# Reading a minibinder interface, swap by swap

A helical phenylalanine, one residue along from a leucine, offers a broad aromatic surface on this target, a histidine-containing phosphotransfer protein from Brassicaceae. Its designed partner is a 93-residue minibinder.

Target sequence: MTAFYEFIINIRERPDNVDFKQVDSGVHQLKGSSSSVGARRVKNVCISFKECCDVQNREGCLRCLQQVDYEYKMLKTKLQDLFNLEKQILQAGGTIPQVDIN

Starting binder: GIRVEMEFEDDEEKGIFSIVLVVRVKKGPAAAKMEALLRKGVAEAKSKSLVLDEPEENDDGEVIFRVRLPFDKEKDDLRPKSPAALRAFYNRN

The predicted pose of the binder on its target:
């Protein structure tokens, strides 16, 4: 899902012509994803973004989107390191045991 | 063979939640090769957040490696319900 990344780019490149409905939708999706894995910092910034949008605080919205981008990148980099290592283990002949609890 | 599982560990005393890759390898050349692979992967990680525990041996002649990704509950509280939920979050762009 790269829709959120595109929203941040649009805000930085075309600040006077930002589609806030599209941005709000992307942030809503990220809030849902973050809630499902308990990523509290990302979720809380998404909530702050919605509050800024509700009162039409444009500078606040931009600051919140920049913060969401930062928090998401930090979390993603940590997870990427873990999953890249898992991939290397699998490529070296590792297998994930099949769990016969079905 | 080489078996890899993902486990979650909650250290309430330290306030740390960890995502752990648990790798079980038969003792011998394969275990030595896996240890080298894991040490290299931890050293090359961009976030520098991965921790490789001291290897353990079990009664079945296996070496157990644990690679941890810790989250400080005070600063960042990631609490996925399952490895599947975590993978779905990671794969969503």
């Amino acid at each position: 899902m790269t829709a959120f990344y595109e929203f941040i780019i649009n805000i930085r490149e075309r600040p006077d012509n930002v589609d806030f409905k599209q941005v709000d939708s992307g942030v809503h999706q990220l809030k849902g994803s973050s809630s499902s894995v308990g990523a509290r910092r990302v979720k809380n910034v998404c909530i702050s973004f919605k509050e800024c949008c509700d009162v039409q605080n444009r500078e606040g919205c931009l600051r919140c989107l920049q913060q969401v981008d930062y928090e998401y990148k930090m979390l993603k980099t940590k997870l990427q390191d873990l999953f890249n290592l898992e991939k290397q283990i699998l490529q070296a002949g590792g297998t994930i045991p099949q769990v016969d609890i079905n | 063979g080489i078996r890899v599982e993902m486990e979650f560990e909650d250290d309430e005393e330290k306030g740390i939640f960890s995502i752990v890759l648990v790798v079980r390898v038969k003792k011998g050349p394969a275990a030595a090769k896996m240890e080298a692979l894991l040490r290299k992967g931890v050293a090359e990680a961009k976030s520098k957040s991965l921790v490789l525990d001291e290897p353990e041996e079990n009664d079945d002649g296996e070496v157990i490696f644990r690679v941890r990704l810790p989250f400080d509950k005070e600063k960042d509280d990631l609490r996925p319900k399952s490895p599947a939920a975590l993978r779905a979050f990671y794969n969503r762009n």

All structures and outcomes here are computed rather than measured, and may be mistaken. Each variant is built on the best design so far, the incumbent, and compared with it. Swaps are always in the binder.

## Leu69 to Lys

Binder Leu69, on strand 4, rests against target Lys78, Leu79 and Leu82. Is the lysine variant a stronger binder, a weaker one, or unchanged?

Prediction: Stronger, and it becomes the incumbent. The lysine still touches target Leu82, forms a salt bridge with Asp81 and hydrogen-bonds to the Lys78 backbone. A greasy stem with a charged tip probably suits this mixed surface.

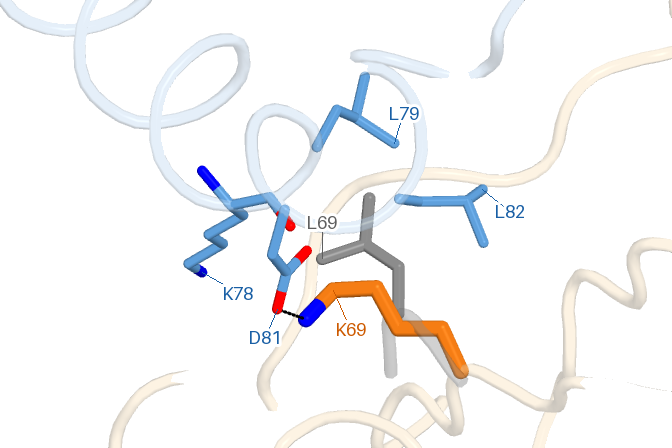
Leu69 to Lys, with the old side chain gray, the new one orange, and target Lys78, Leu79, Asp81 and Leu82 blue. These views use one predicted model apiece and draw its polar contacts as dashes; the text goes by what most predictions agree on, which may be fewer bonds.

## Leu37 to Tyr

Binder Leu37, in helix 1, leans on target Gln88. How would you describe the impact of tyrosine on binding?

Prediction: Negligible, most likely, so leucine stays. The ring also reaches target Ala92, but binder Ile2 loses its hydrogen bonds to target Thr95, perhaps cancelling any gain.

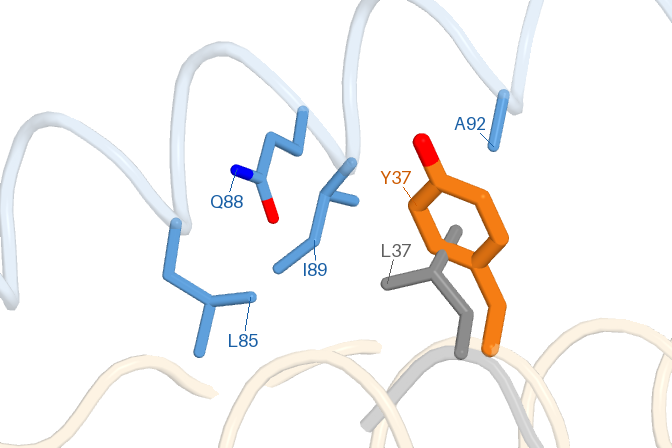
Leu37 to Tyr, beside target Leu85, Gln88, Ile89 and Ala92.

## Arg3 to Thr and Lys46 to Glu

Binder Arg3, on strand 1, grazes target Thr95, while Lys46, in a loop, has no lasting target contact. Would a variant with both swaps outbind the incumbent?

Prediction: Most likely, yes, and both are carried forward. Thr3 settles against target Pro97, while Glu46 remains unengaged. Threonine suits strands, which may help, but neither swap can be credited alone.

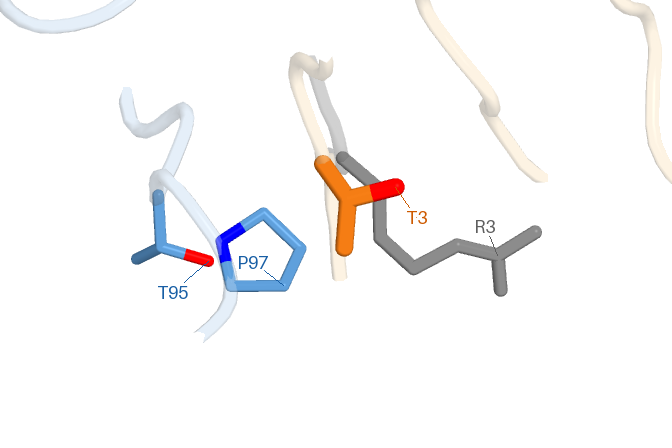
Arg3 to Thr, beside target Thr95 and Pro97.

## Asp76 to Glu

Binder Asp76, in a loop, forms a salt bridge with target Lys78. How would glutamate change the interaction?

Prediction: It likely wouldn't, and aspartate stays. Glutamate keeps the bridge and also lies against the lysine, so either acid seems to serve.

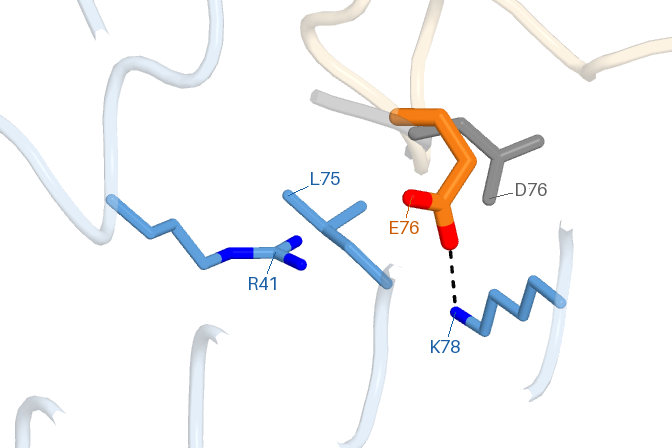
Asp76 to Glu, beside target Arg41, Leu75 and Lys78.

## Lys69 to Leu

Binder Lys69 pairs with target Asp81, bonds to the Lys78 backbone and touches Leu82. What does restoring leucine do to binding?

Prediction: Decline, and a steep one; lysine stays. Leucine again lies against target Lys78, Leu79 and Leu82, but cannot make either polar link. Binder Ser49 also loses its hydrogen bond to target Asp81. This polar network probably outweighs the greasy contact.

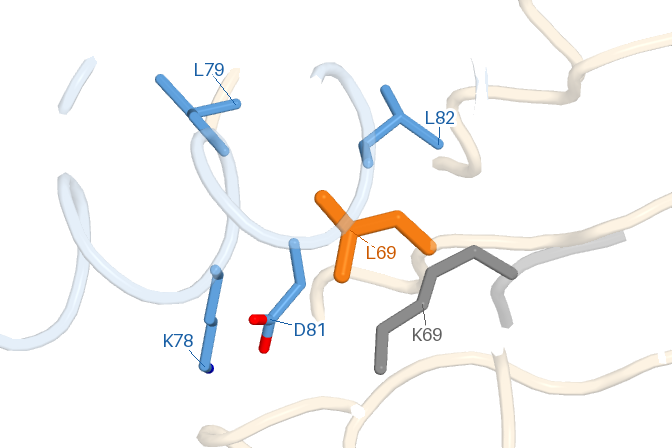
Lys69 to Leu, beside target Lys78, Leu79, Asp81 and Leu82.

## Arg87 to Asn

Binder Arg87, in helix 2, lies against target Phe83 and Ile96 and forms a salt bridge with Glu86. Would asparagine be worth keeping?

Prediction: No, binding declines with it. Asparagine only brushes target Phe83 and Glu86, and seems to lack both the reach and the charge this spot favors.

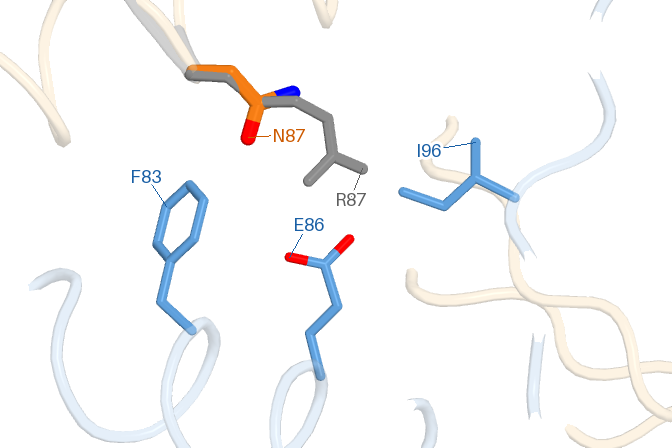
Arg87 to Asn, beside target Phe83, Glu86 and Ile96.

## Lys69 to Leu and Asp76 to Glu

Binder Lys69 and Asp76 form salt bridges with target Asp81 and Lys78, respectively. With both swapped, is the binder stronger, weaker or unchanged?

Prediction: Much weaker, so the incumbent stands. Glu76 keeps its bridge, while Leu69 offers only nonpolar contact. The two single swaps point to the missing lysine as the cause.

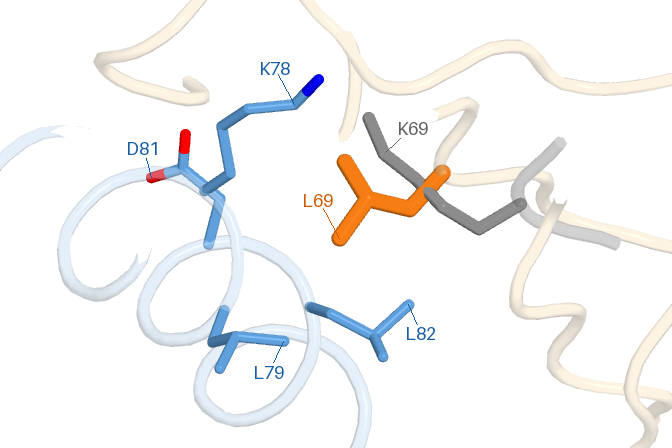
Lys69 to Leu, with target Lys78, Leu79, Asp81 and Leu82.

## Arg79 to Lys

Binder Arg79, in a loop, makes a backbone-to-backbone hydrogen bond with target Val37. What impact would lysine have on binding?

Prediction: Negligible, most likely; arginine stays. The bond survives, presumably because it involves neither side chain.

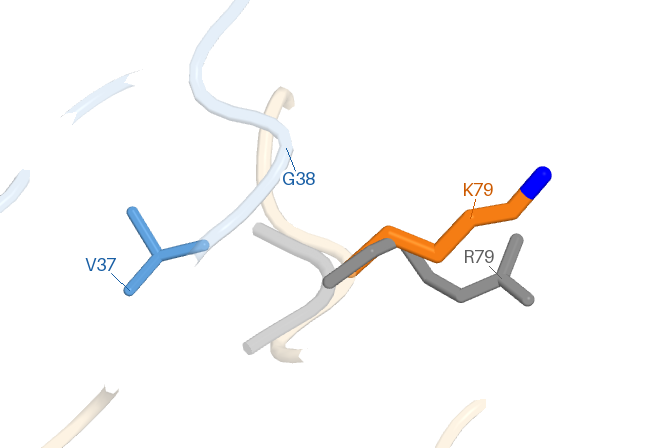
Arg79 to Lys, beside target Val37 and Gly38.

## Leu78 to Tyr and Phe89 to Met

Binder Leu78, in a loop, touches target Val37 and Leu79. Binder Phe89, in helix 2, nestles among target Ser33, Ser34, Val37, Ala39, Tyr72 and Leu75. Would the double variant beat the incumbent?

Prediction: Probably not; it falls far short and is dropped. Tyr78 shifts to target Gly38, Ala39 and Leu75, and Met89 keeps only Val37 and Tyr72. Losing the ring's snug fit is a plausible cause, though the tyrosine could also be responsible.

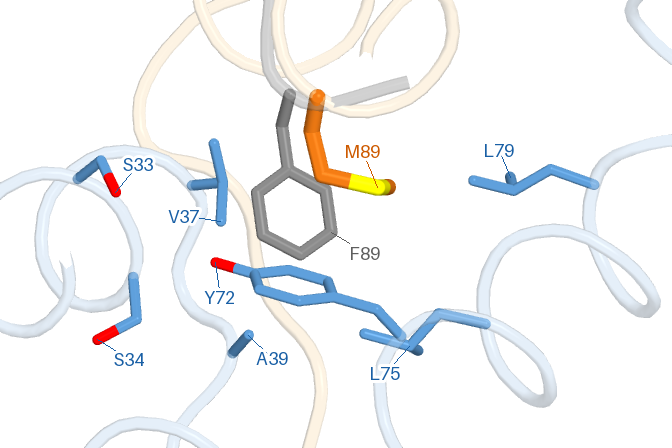
Phe89 to Met, beside target Ser33, Ser34, Val37, Ala39, Tyr72, Leu75 and Leu79.

## Ile19 to Val

Binder Ile19, on strand 2, presses on target Leu82. How would valine change the interaction?

Prediction: It would weaken it, so isoleucine stays. Valine still touches target Leu82, so the contacts do not explain the loss. One carbon fewer may mean a looser fit.

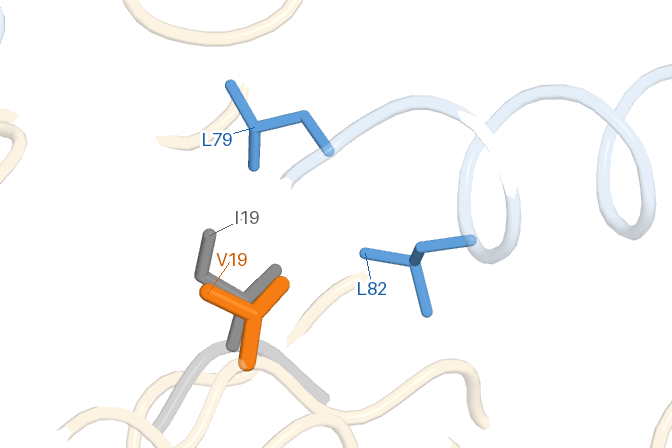
Ile19 to Val, beside target Leu79 and Leu82.

## Met34 to Lys and Asp77 to Val

Binder Met34, in helix 1, touches target Ile89. Binder Asp77, in a loop, touches target Ala39 and holds Arg40 and Arg41 through salt bridges and hydrogen bonds to their backbones. What verdict describes the effect of both swaps?

Prediction: Decline, a large one, and neither is kept. Lys34 trades greasy contact for a hydrogen bond to the target Ile89 backbone. Val77 merely leans on target Arg40. Either loss could matter.

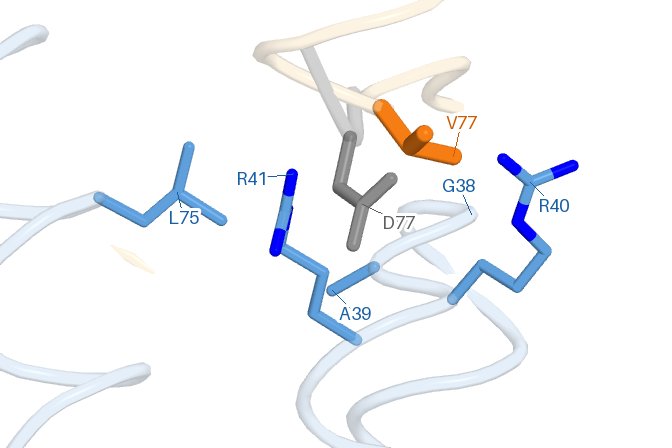
Asp77 to Val, beside target Gly38, Ala39, Arg40, Arg41 and Leu75.

## Arg87 to Phe

Binder Arg87 spans target Phe83, Ile96 and the charged Glu86. Would phenylalanine be worth adopting?

Prediction: No, binding declines sharply. The ring touches target Phe83 and Glu86 but, like asparagine, gives up the salt bridge and Ile96. Bulk alone apparently cannot replace a long, positive side chain.

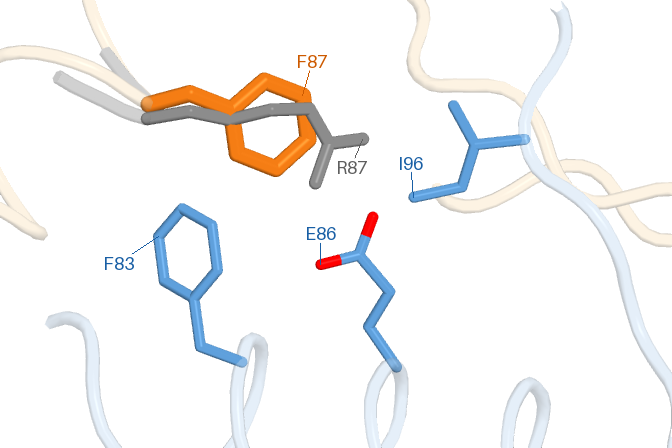
Arg87 to Phe, beside target Phe83, Glu86 and Ile96.

## Leu50 to Asn and Asp77 to Tyr

Binder Leu50, in a loop, covers target Asp81 and Leu82, while binder Asp77 pairs with target Arg40 and Arg41. Does this variant bind more strongly, more weakly or the same?

Prediction: Far more weakly, so the incumbent stands. Asn50 scarcely reaches its neighbors. Tyr77 touches both arginines and hydrogen-bonds to target Arg40, but forms no salt bridge. Lost packing and lost charge may both contribute.

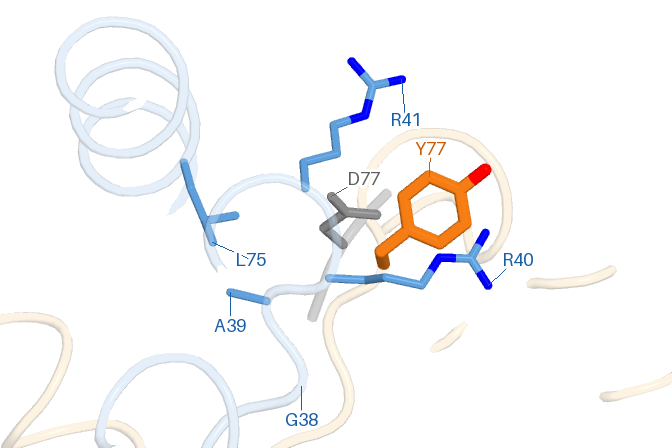
Asp77 to Tyr, beside target Gly38, Ala39, Arg40, Arg41 and Leu75.

## Ile19 to Asn and Asp77 to Thr

Binder Ile19 sits on target Leu82, and binder Asp77 grips target Arg40 and Arg41. How would you describe the impact of swapping both?

Prediction: Negative, most likely; neither is kept. Asn19 only skims target Leu79 and Leu82, and Thr77 just rests on Arg40. Binder Lys69 also loses its bridge to target Asp81, so the decline has several possible causes.

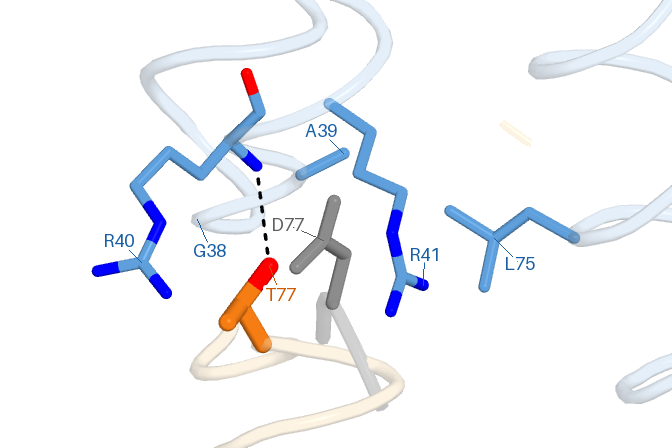
Asp77 to Thr, beside target Gly38, Ala39, Arg40, Arg41 and Leu75.

## Tyr90 to Phe

Binder Tyr90, in helix 2, lies against target Lys76, Leu79, Gln80 and Phe83, with backbone hydrogen bonds linking it to Tyr72 and Lys76. Would phenylalanine beat the incumbent?

Prediction: Probably not; they'd be even, and tyrosine stays. The hydrogen bonds go, but the ring fits among target Tyr72, Leu75, Lys76, Leu79 and Phe83. The ring appears to matter more than the hydroxyl.

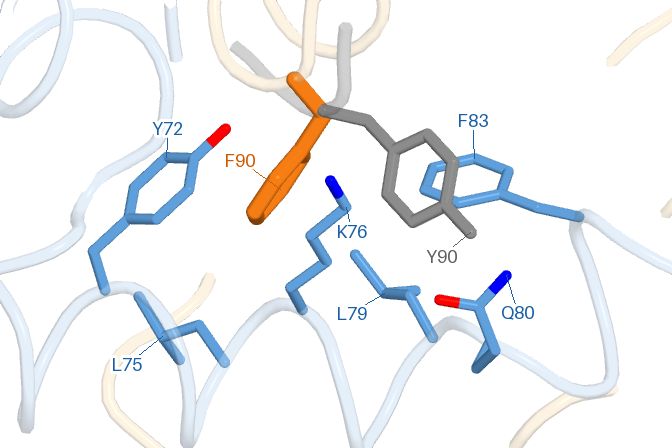
Tyr90 to Phe, beside target Tyr72, Leu75, Lys76, Leu79, Gln80 and Phe83.

## Asn93 to Ile

Binder Asn93, the chain's last residue, makes only glancing contact with target Met1, Thr2 and Ala3. How would isoleucine change the interaction?

Prediction: It would weaken it, so asparagine stays. Isoleucine gains contact with target Tyr72 and Lys76, which leaves the decline unexplained. A greasy side chain may be ill suited to a chain end.

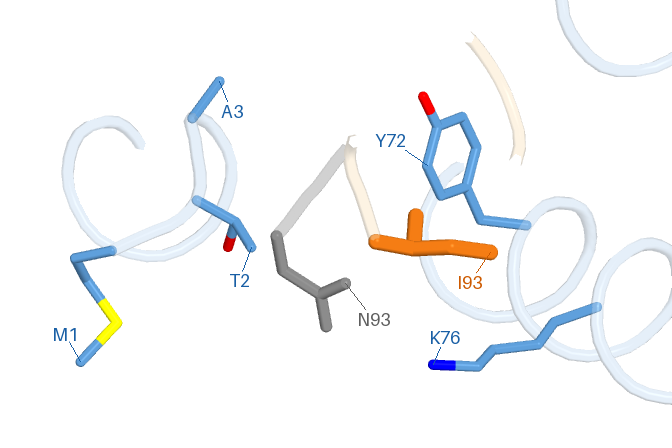
Asn93 to Ile, beside target Met1, Thr2, Ala3, Tyr72 and Lys76.

## Leu50 to Trp

Binder Leu50 rests on target Asp81 and Leu82. What is the binding consequence of tryptophan?

Prediction: None to speak of; leucine stays. Tryptophan keeps both contacts, adds target Leu85 and hydrogen-bonds to Asp81. However, binder Ser49 and Lys69 each lose a hydrogen bond, which may offset the gain.

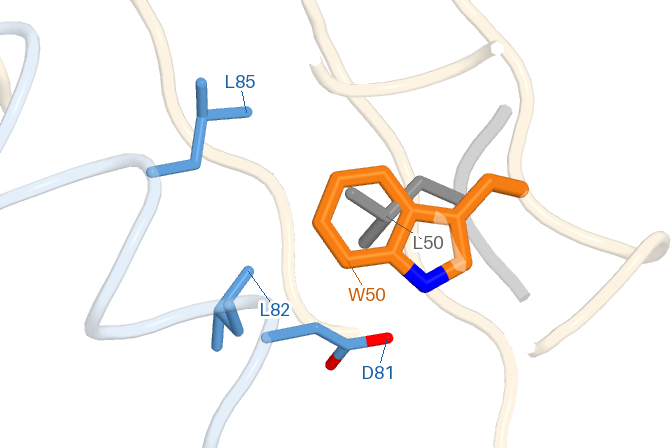
Leu50 to Trp, beside target Asp81, Leu82 and Leu85.

## What this target wants

The best design carries Leu69 to Lys, Arg3 to Thr and Lys46 to Glu. It is predicted to bind far better than the start, and its interface is modelled with confidence.

Final binder: GITVEMEFEDDEEKGIFSIVLVVRVKKGPAAAKMEALLRKGVAEAESKSLVLDEPEENDDGEVIFRVRKPFDKEKDDLRPKSPAALRAFYNRN

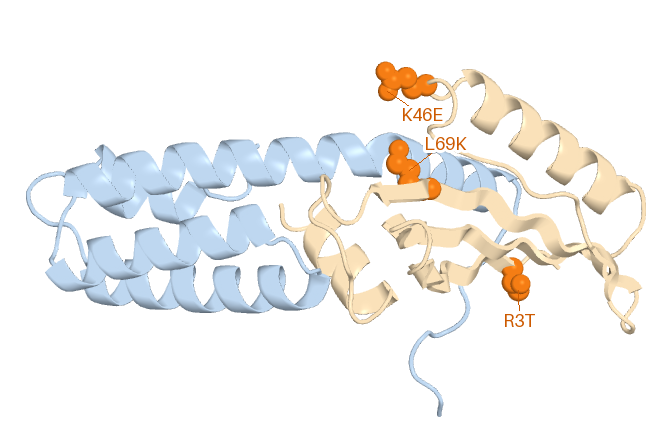
The final complex, with the target pale blue, the binder pale orange and the side chains that differ from the start as orange spheres.

The predictions favor long, positive side chains where the target's acids border greasy surface: binder Lys69 at target Asp81, and binder Arg87 at target Glu86 and Phe83. Binder position 76 accepts either acid opposite target Lys78. Binder Asp77 looks worth keeping against target Arg40 and Arg41, though it is never swapped alone.

For packing, they favor isoleucine at binder position 19 against target Leu82, leucine or tryptophan at 50, and an aromatic ring at 90. Binder Met34, Leu78 and Phe89 also seem best retained, on the weaker evidence of paired swaps.

They argue against neutralizing binder positions 69 and 87, shrinking 19, or putting isoleucine at 93. Extra contact alone, as with the larger rings at binder positions 37 and 50, brings no predicted gain.